Q: The target is the cystatin domain of rat histidine-rich glycoprotein: NTKDSPVLVDSFEDSEPYRKLARKALDKYKAENGDFASFRVERAERVIRMRGGERTSYFIEFSVRNCSTQHFPRHPPVFGLCRVVLTYSTEASDLETPEYTDLICE

The starting antibody Fv, numbered sequentially along its heavy (HC) and light (LC) chains, is: VH: QVQLVQSGAEVKKPGSSVKVSCKASGYRFLFLLHHWVRQAPGQGLEWIGVIIPILDNPAYNQKFKGRATITADKSTSTAYMELSSLRSEDTAVYYCARNDIFLLVEGVTLDVWGQGTLVTVSS VL: QIQLTQSPSSLSASVGDRVTITCSASSSVDYIYWYQQKPGKAPKAWIYKTSTLESGVPSRFSGSGSGTDYTLTISSLQPEDFATYYCQQREYNIATFGGGTKVEIK

This is the structural model for those sequences.
Amino acid sequence: NTKDSPVLVDSFEDSEPYRKLARKALDKYKAENGDFASFRVERAERVIRMRGGERTSYFIEFSVRNCSTQHFPRHPPVFGLCRVVLTYSTEASDLETPEYTDLICE
Amino acid sequence: QVQLVQSGAEVKKPGSSVKVSCKASGYRFLFLLHHWVRQAPGQGLEWIGVIIPILDNPAYNQKFKGRATITADKSTSTAYMELSSLRSEDTAVYYCARNDIFLLVEGVTLDVWGQGTLVTVSS
Amino acid sequence: QIQLTQSPSSLSASVGDRVTITCSASSSVDYIYWYQQKPGKAPKAWIYKTSTLESGVPSRFSGSGSGTDYTLTISSLQPEDFATYYCQQREYNIATFGGGTKVEIK
Repeated sequence: NTKDSPVLVDSFEDSEPYRKLARKALDKYKAENGDFASFRVERAERVIRMRGGERTSYFIEFSVRNCSTQHFPRHPPVFGLCRVVLTYSTEASDLETPEYTDLICE
Repeated sequence: QVQLVQSGAEVKKPGSSVKVSCKASGYRFLFLLHHWVRQAPGQGLEWIGVIIPILDNPAYNQKFKGRATITADKSTSTAYMELSSLRSEDTAVYYCARNDIFLLVEGVTLDVWGQGTLVTVSS
Repeated sequence: QIQLTQSPSSLSASVGDRVTITCSASSSVDYIYWYQQKPGKAPKAWIYKTSTLESGVPSRFSGSGSGTDYTLTISSLQPEDFATYYCQQREYNIATFGGGTKVEIK
């Protein structure tokens, strides 16, 4: 909750640090639900960082690819799209343990 | 793609409150910024405030602070704007409108608008 | 809080005329956004980031400006351009609209 002021917004391109954050979030989701068990992170398609007040949030829209079995020769791999928010205190020294994570896959 | 469908017109007495709803159809409600804008008859557009549902982070035009309350219900993909202590000058069409959070840096406009909700405040 | 002043508040012009609408900010802004609104309808996004036309907007429309002074120009007015035009500035999650300029076709 930012106190009545604008937030600072930055964007970033696909890179391993953001794919790693997406993977950790997806792995947690898989462990809790079983959905997307065979899917892997493909790209961090969009990455937004919002900084304001006592919190920093990373929003990552990322693509996933189904890797469960051998290729179906006549069909392309199945892809999905997930959106995740990871929220940290502004005092966090690293991105390993967010205070809040929420993920939606479709 | 997102469609925004608002609740129907309301007639209210001075001193009462109104709560207008805005239901998003489609996916990704949580990752949208939901704005509220009103327009009195014959007048211009007036921004009321905004919420980011995933963060539950409302912000308000100073003019409406203390009277307007903007909320979001994740389970129904619906944003709400409640305006209290109504006066005749609050008679207006109330619009919801949205940005996608992932497009904010690109500087896009409020690209999807609801149909508007007429609120009439009369004695 | 930044205030936006539009001028003129209304105007009448003939088909084929060049029309210029101004938007002045109380302090410097990075970009101005424009909306077109026809009677009884919700506003439509028209020009973003000062000068970039939204999809479907005719090329007779243009936007320009910097700092505190911005314009929307219609090079050759058409009957379908009867509308009210609003400028807007934004700080990501915060928005401010100008008072509007009503364009009437004779």

A: All structures and binding effects discussed here are predicted by computation rather than measured in a laboratory.

Q: What does the first step, HC L30I/LC Y92L, do?

A: HC L30 rests on target I104, and LC Y92 on target V9. Predicted affinity is about the same, so the starting design remains the parent, the one to beat. The pose shifts: HC I30 meets target V85, Y100 and D102, while LC L92 stays on target V9.

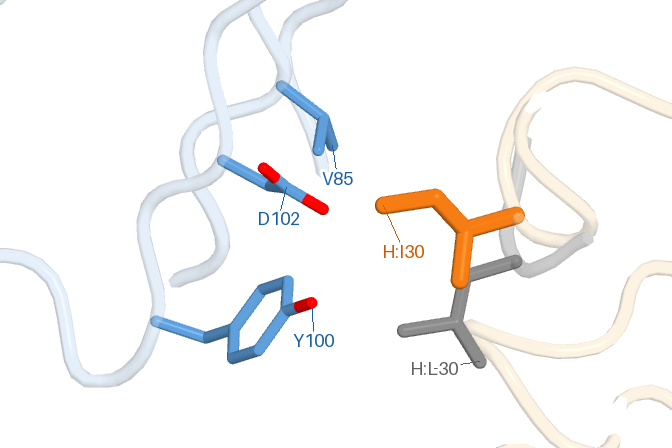
HC L30I is shown with target V85, Y100 and D102, the old side chain in gray, the new in orange and the target residues in blue. Here and below, any dashes link polar atoms that lie close in one sampled model; the text goes by what most predictions agree on, which may be fewer bonds.

Q: What about HC V105I/LC Y92G?

A: HC V105 touches target V9 and S11, and LC Y92 also touches that valine. Predicted binding holds steady, and the parent stays. HC I105 adds target D10, while LC G92 only grazes target P6, V7 and V9. The tyrosine ring may be dispensable, or the two effects may cancel.

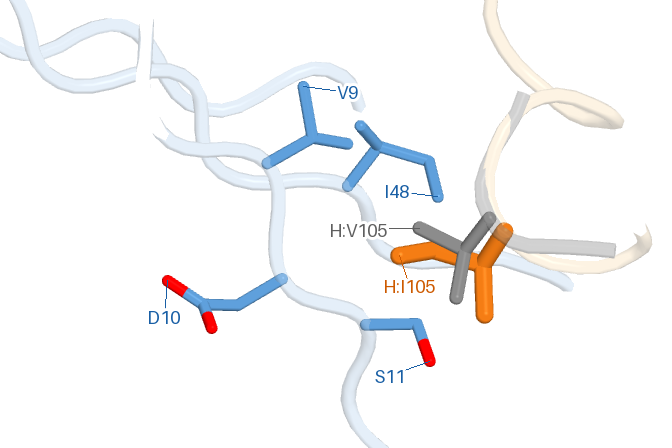
HC V105I is shown with target V9, D10, S11 and I48.

Q: How does HC D100Q fare?

A: HC D100, in CDR-H3, forms a salt bridge with target R83. The mutation brings a large predicted loss. No reliable pose emerges, but the missing negative charge is a plausible cause.

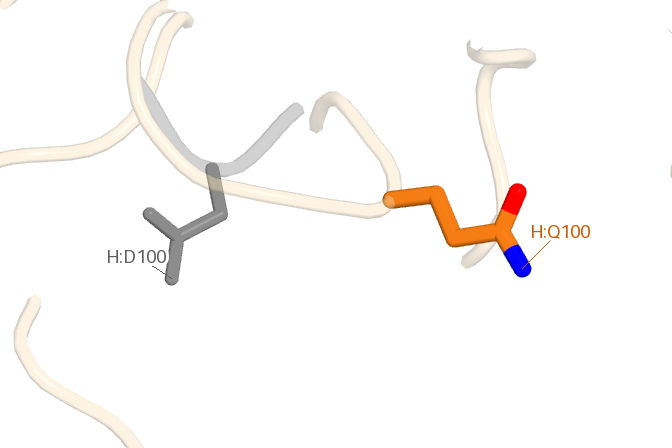
HC D100Q is shown with no target residue near enough to draw.

Q: And HC F102R, in the same loop?

A: HC F102 lies against target R46, F59, I60, E61 and R83. Predicted affinity decreases sharply, and the new contacts are uncertain. A site with hydrophobic residues and two arginines probably suits a neutral ring far better than another positive charge.

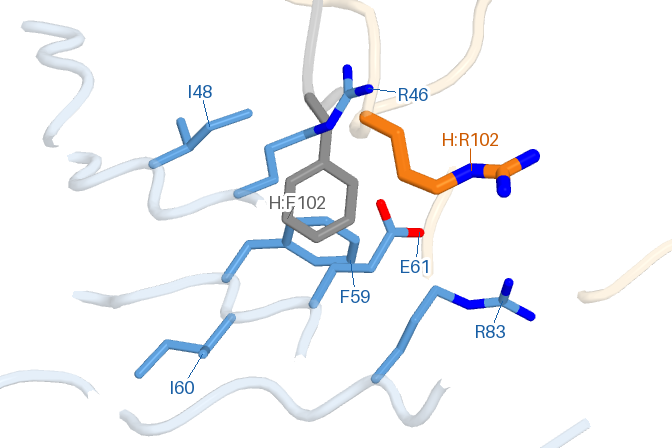
HC F102R is shown with target R46, I48, F59, I60, E61 and R83.

Q: What happens with HC I54V/HC F102S?

A: HC I54, in CDR-H2, contacts target F59, V85 and D102, and HC F102 fills the site just described. The pair is predicted to weaken binding greatly, and the complex cannot be placed with confidence. Losing the ring is a likely cause, though neither mutation is tested alone.

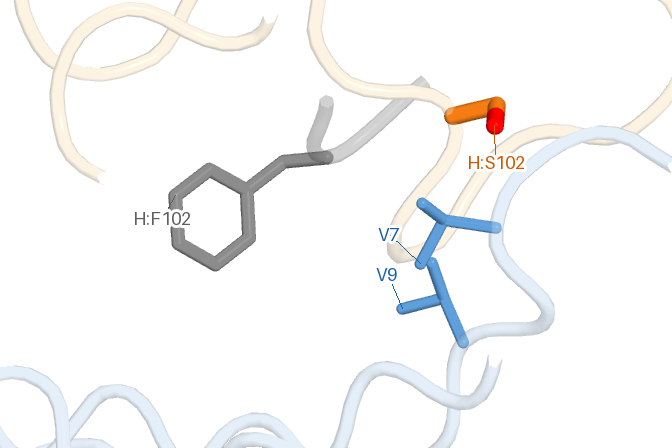
HC F102S is shown with target V7 and V9.

Q: What does HC R28A/HC V105L do?

A: HC R28 presses against the like-charged target R83, and HC V105 meets target V9 and S11. Predicted affinity hardly moves, and neither mutation is kept. HC L105 holds the same partners, while HC A28 just brushes target R83. Relief from repulsion may be offset by lost contacts, including the salt bridge from HC K65 to target D4.

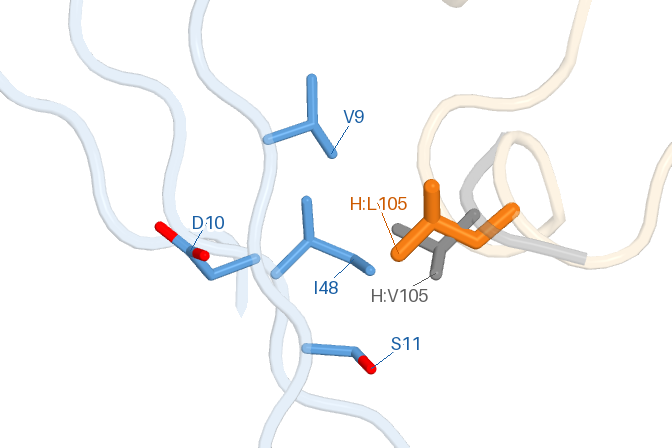
HC V105L is shown with target V9, D10, S11 and I48.

Q: How about HC Y27W?

A: HC Y27, in CDR-H1, leans on target E106. The result is a predicted loss. Tryptophan keeps that contact and adds target I104, so the contacts do not explain the decline.

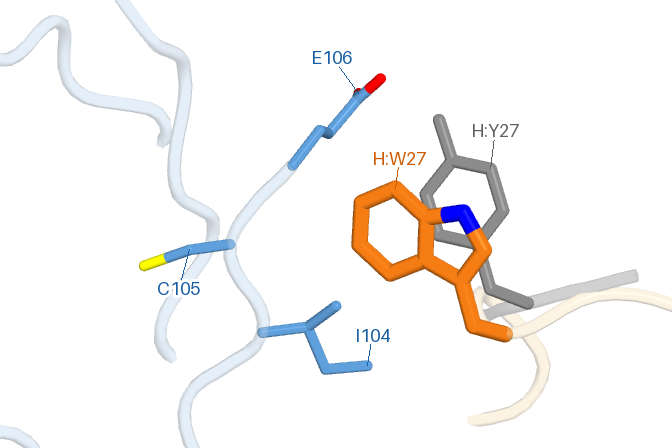
HC Y27W is shown with target I104, C105 and E106.

Q: And HC L55I?

A: HC L55, in CDR-H2, sits against target F59. Predicted binding is essentially unchanged, so the parent stands. Isoleucine only skims target R55, S57, F59, V85 and T87. Changes elsewhere may compensate, such as a new hydrogen bond from HC Y27 to target R83.

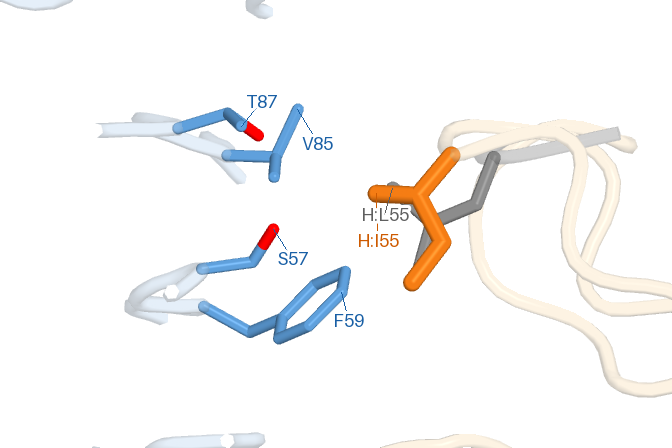
HC L55I is shown with target S57, F59, V85 and T87.

Q: What comes of HC F102Q?

A: The HC F102 ring spans the patch around target F59 and R83. Glutamine gives a large predicted loss and no trustworthy pose. With arginine, serine and glutamine all appearing in much poorer variants, this position seems to need a large hydrophobic side chain.

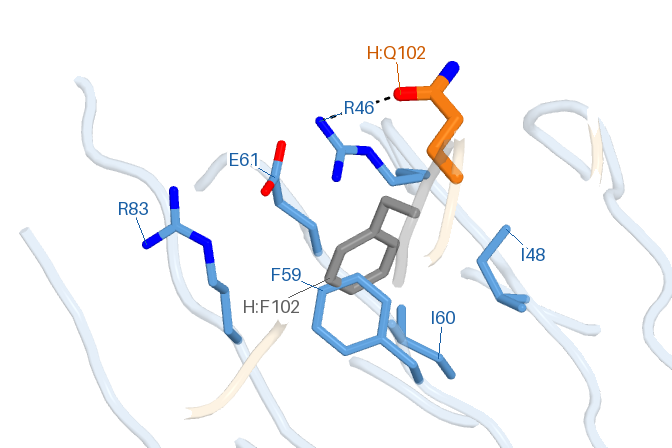
HC F102Q is shown with target R46, I48, F59, I60, E61 and R83.

Q: How does HC L55I/LC N93Q compare with the parent?

A: HC L55 contacts target F59, while LC N93, in CDR-L3, lightly touches target S5, P6 and V7. Predicted affinity decreases. In a shifted pose, HC I55 meets target F59 and V85 and makes a backbone hydrogen bond to target R55, and LC Q93 rests on target V7. Since HC L55I alone is neutral, the cost probably comes from LC N93Q or the combination.

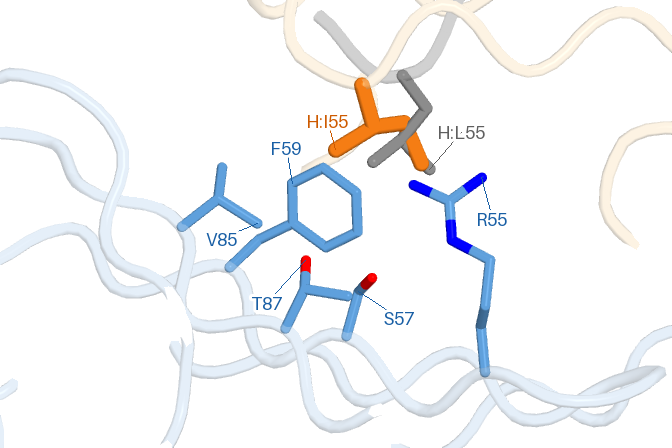
HC L55I is shown with target R55, S57, F59, V85 and T87.

Q: What about HC I54S/HC P58T?

A: HC I54 touches target F59, V85 and D102, while HC P58 has no stable partner on the target. The pair is predicted to strengthen binding, and this variant becomes the parent. HC S54 stays on target F59 and makes backbone hydrogen bonds to target S57 and T87, while HC T58 grazes target K3. A smaller side chain and the removal of proline may let CDR-H2 settle against the target's strands, but neither can be credited alone.

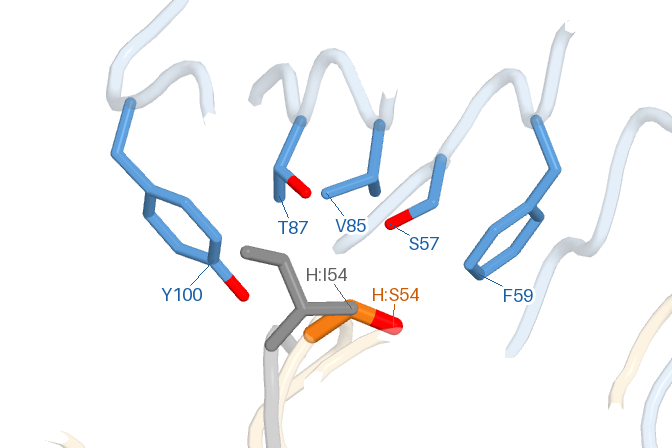
HC I54S is shown with target S57, F59, V85, T87 and Y100.

Q: What does LC Y92Q do to this parent?

A: LC Y92 lies on target V9. Predicted affinity decreases. Glutamine finds no lasting contact, and HC I52 loses target M50. A polar side chain may suit the valine poorly; losing the ring seems insufficient as an explanation, since the earlier pairs with leucine or glycine are tolerated.

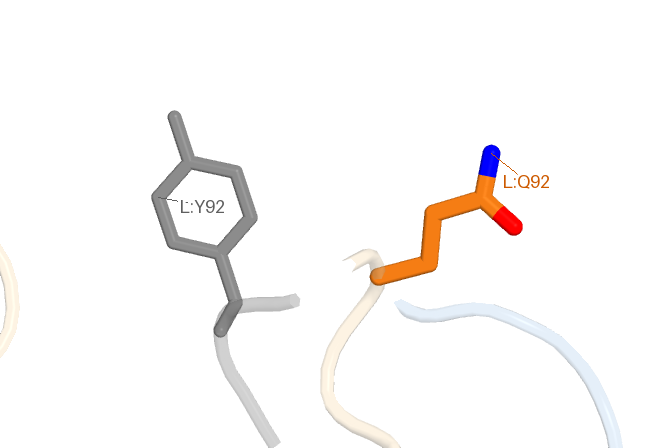
LC Y92Q is shown with no target residue near enough to draw.

Q: And next door, LC E91Y?

A: LC E91 rests against target P6. The mutation is predicted to weaken binding. Tyrosine touches the same proline, so the cause may lie elsewhere: HC K65 loses its salt bridge to target D4, and HC I52 leaves target M50.

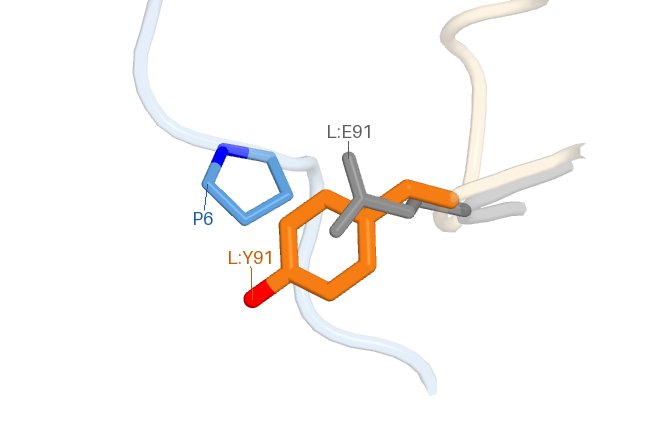
LC E91Y is shown with target P6.

Q: How does HC L30T fare?

A: In this parent, HC L30 contacts target V85 and D102. The step gives a predicted gain and is carried forward. HC T30 lies against target Y100 and hydrogen-bonds to target D102, and framework residue HC K74 also reaches that tyrosine. The acidic neighbor probably favors a hydroxyl, which neither leucine nor isoleucine offers.

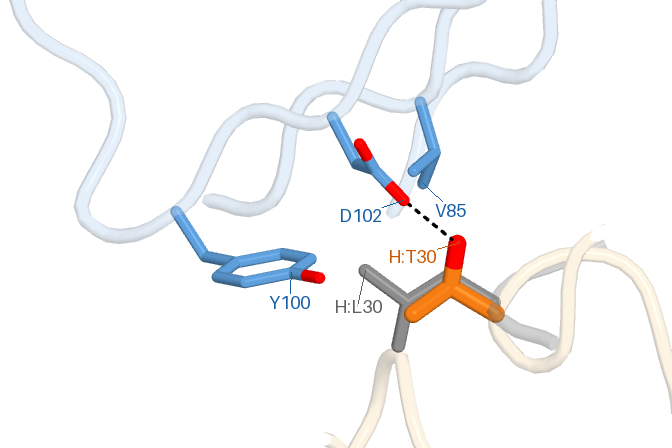
HC L30T is shown with target V85, Y100 and D102.

Q: What happens with HC L55Y?

A: HC L55 now nestles among target M50, R55, T56 and S57. Predicted affinity decreases steeply. Tyrosine adds target V7, R51 and G52 and hydrogen-bonds to the backbone of target G52 and R55. However, HC R28 loses its salt bridge to target D102 and its hydrogen bond to the target L103 backbone. Fitting the larger ring may disturb CDR-H1.

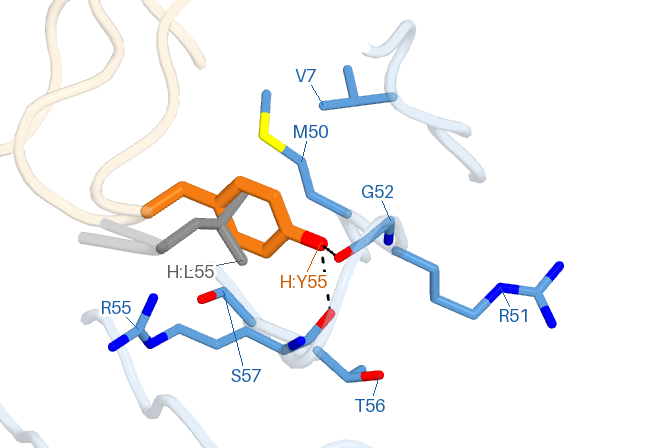
HC L55Y is shown with target V7, M50, R51, G52, R55, T56 and S57.

Q: What about HC Y27D/HC F31Q?

A: HC Y27 hydrogen-bonds to target R83, and HC F31 covers target F59, R83, V84 and V85. Together the mutations give a predicted loss. HC D27 touches target I104, while HC Q31 keeps target V85 and bonds to the target R83 backbone. Reduced hydrophobic cover may contribute, as may HC R28 again losing its bonds, but the two mutations cannot be separated.

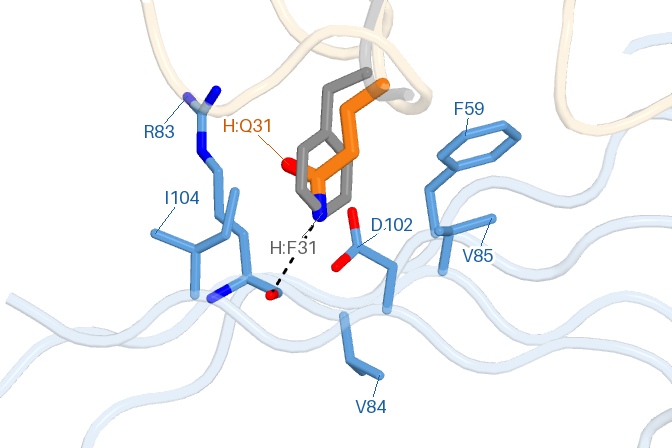
HC F31Q is shown with target F59, R83, V84, V85, D102 and I104.

Q: And HC D100E?

A: In the current parent, HC D100 makes only slight contact with target R83. Predicted affinity stays level, and aspartate is retained. Glutamate forms a salt bridge with that arginine. The contrast with glutamine suggests that charge matters more than length here.

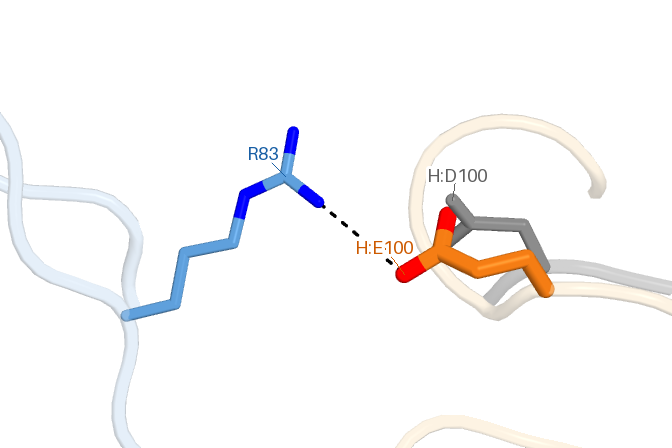
HC D100E is shown with target R83.

Q: What does HC L32Y do?

A: HC L32, in CDR-H1, has no consistent target contact. Predicted affinity increases, making this the new parent. Tyrosine merely brushes target R83, so the benefit may be indirect: HC F31 gains target D102, HC N57 gains target V7, and HC Y60 gains target D4, although other contacts are lost.

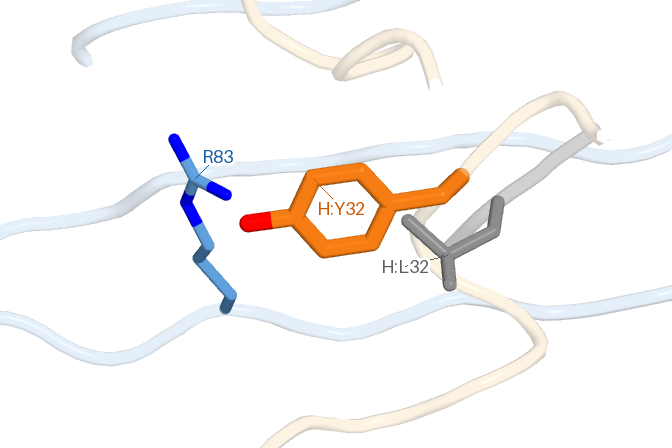
HC L32Y is shown with target R83.

Q: How about HC T58K?

A: HC T58 hydrogen-bonds to the backbone of target T2. There is no appreciable predicted change, so threonine stays. Lysine bonds to the backbone of target N1, and its own backbone pairs with that of target K3. This end of the target seems to accept either arrangement.

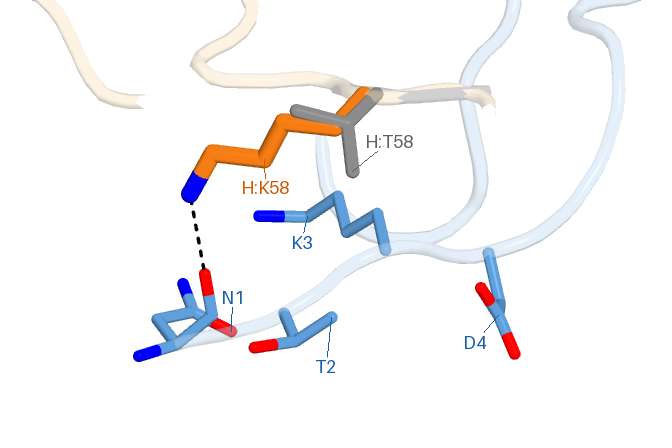
HC T58K is shown with target N1, T2, K3 and D4.

Q: Which design comes out best overall?

A: The one carrying HC L30T/HC L32Y/HC I54S/HC P58T, with a large predicted gain over the start and a confidently modelled interface: VH: QVQLVQSGAEVKKPGSSVKVSCKASGYRFTFYLHHWVRQAPGQGLEWIGVIIPSLDNTAYNQKFKGRATITADKSTSTAYMELSSLRSEDTAVYYCARNDIFLLVEGVTLDVWGQGTLVTVSS VL: QIQLTQSPSSLSASVGDRVTITCSASSSVDYIYWYQQKPGKAPKAWIYKTSTLESGVPSRFSGSGSGTDYTLTISSLQPEDFATYYCQQREYNIATFGGGTKVEIK

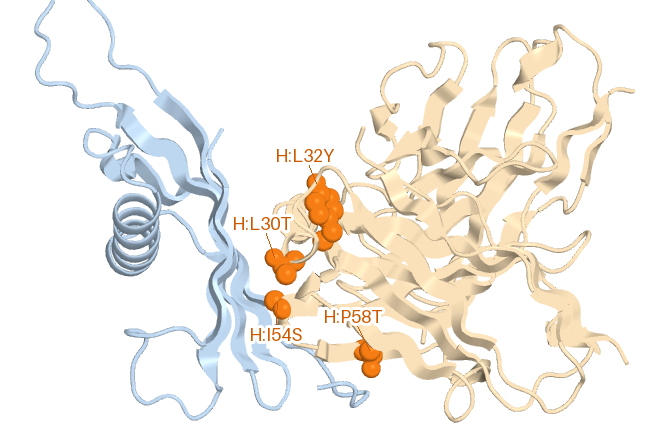
The whole final complex is shown with the target in pale blue, the binder in pale orange and the side chains that differ from the start as orange spheres.

Q: What does this target want from a binder?

A: The predictions favor a hydrophobic center supplied by the heavy chain. HC F102 and HC I101 cover target F59 and its surroundings, HC F31 lies over target R83 and V85, and the aliphatic HC I52 and HC L55 meet target M50. Beside this center, an acid at HC position 100, either aspartate or glutamate, pairs with target R83.

Around it, they favor small polar side chains: HC T30 facing target D102, and HC S54 with HC T58, supported only as a pair, bonding to target S57 and the target T2 backbone. Tyrosine is preferred to leucine at HC position 32, for unclear reasons. The final model also has salt bridges from HC R28, HC K65 and HC E106 to target D102, D4 and R46, respectively, though no step isolates their value.

The predictions argue against a polar or charged replacement for HC F102, neutralizing HC D100, or a bulky ring at HC position 55. Less strongly, they disfavor HC Y27W, LC E91Y and LC Y92Q. Extra contacts from a larger side chain are no guarantee of a predicted gain.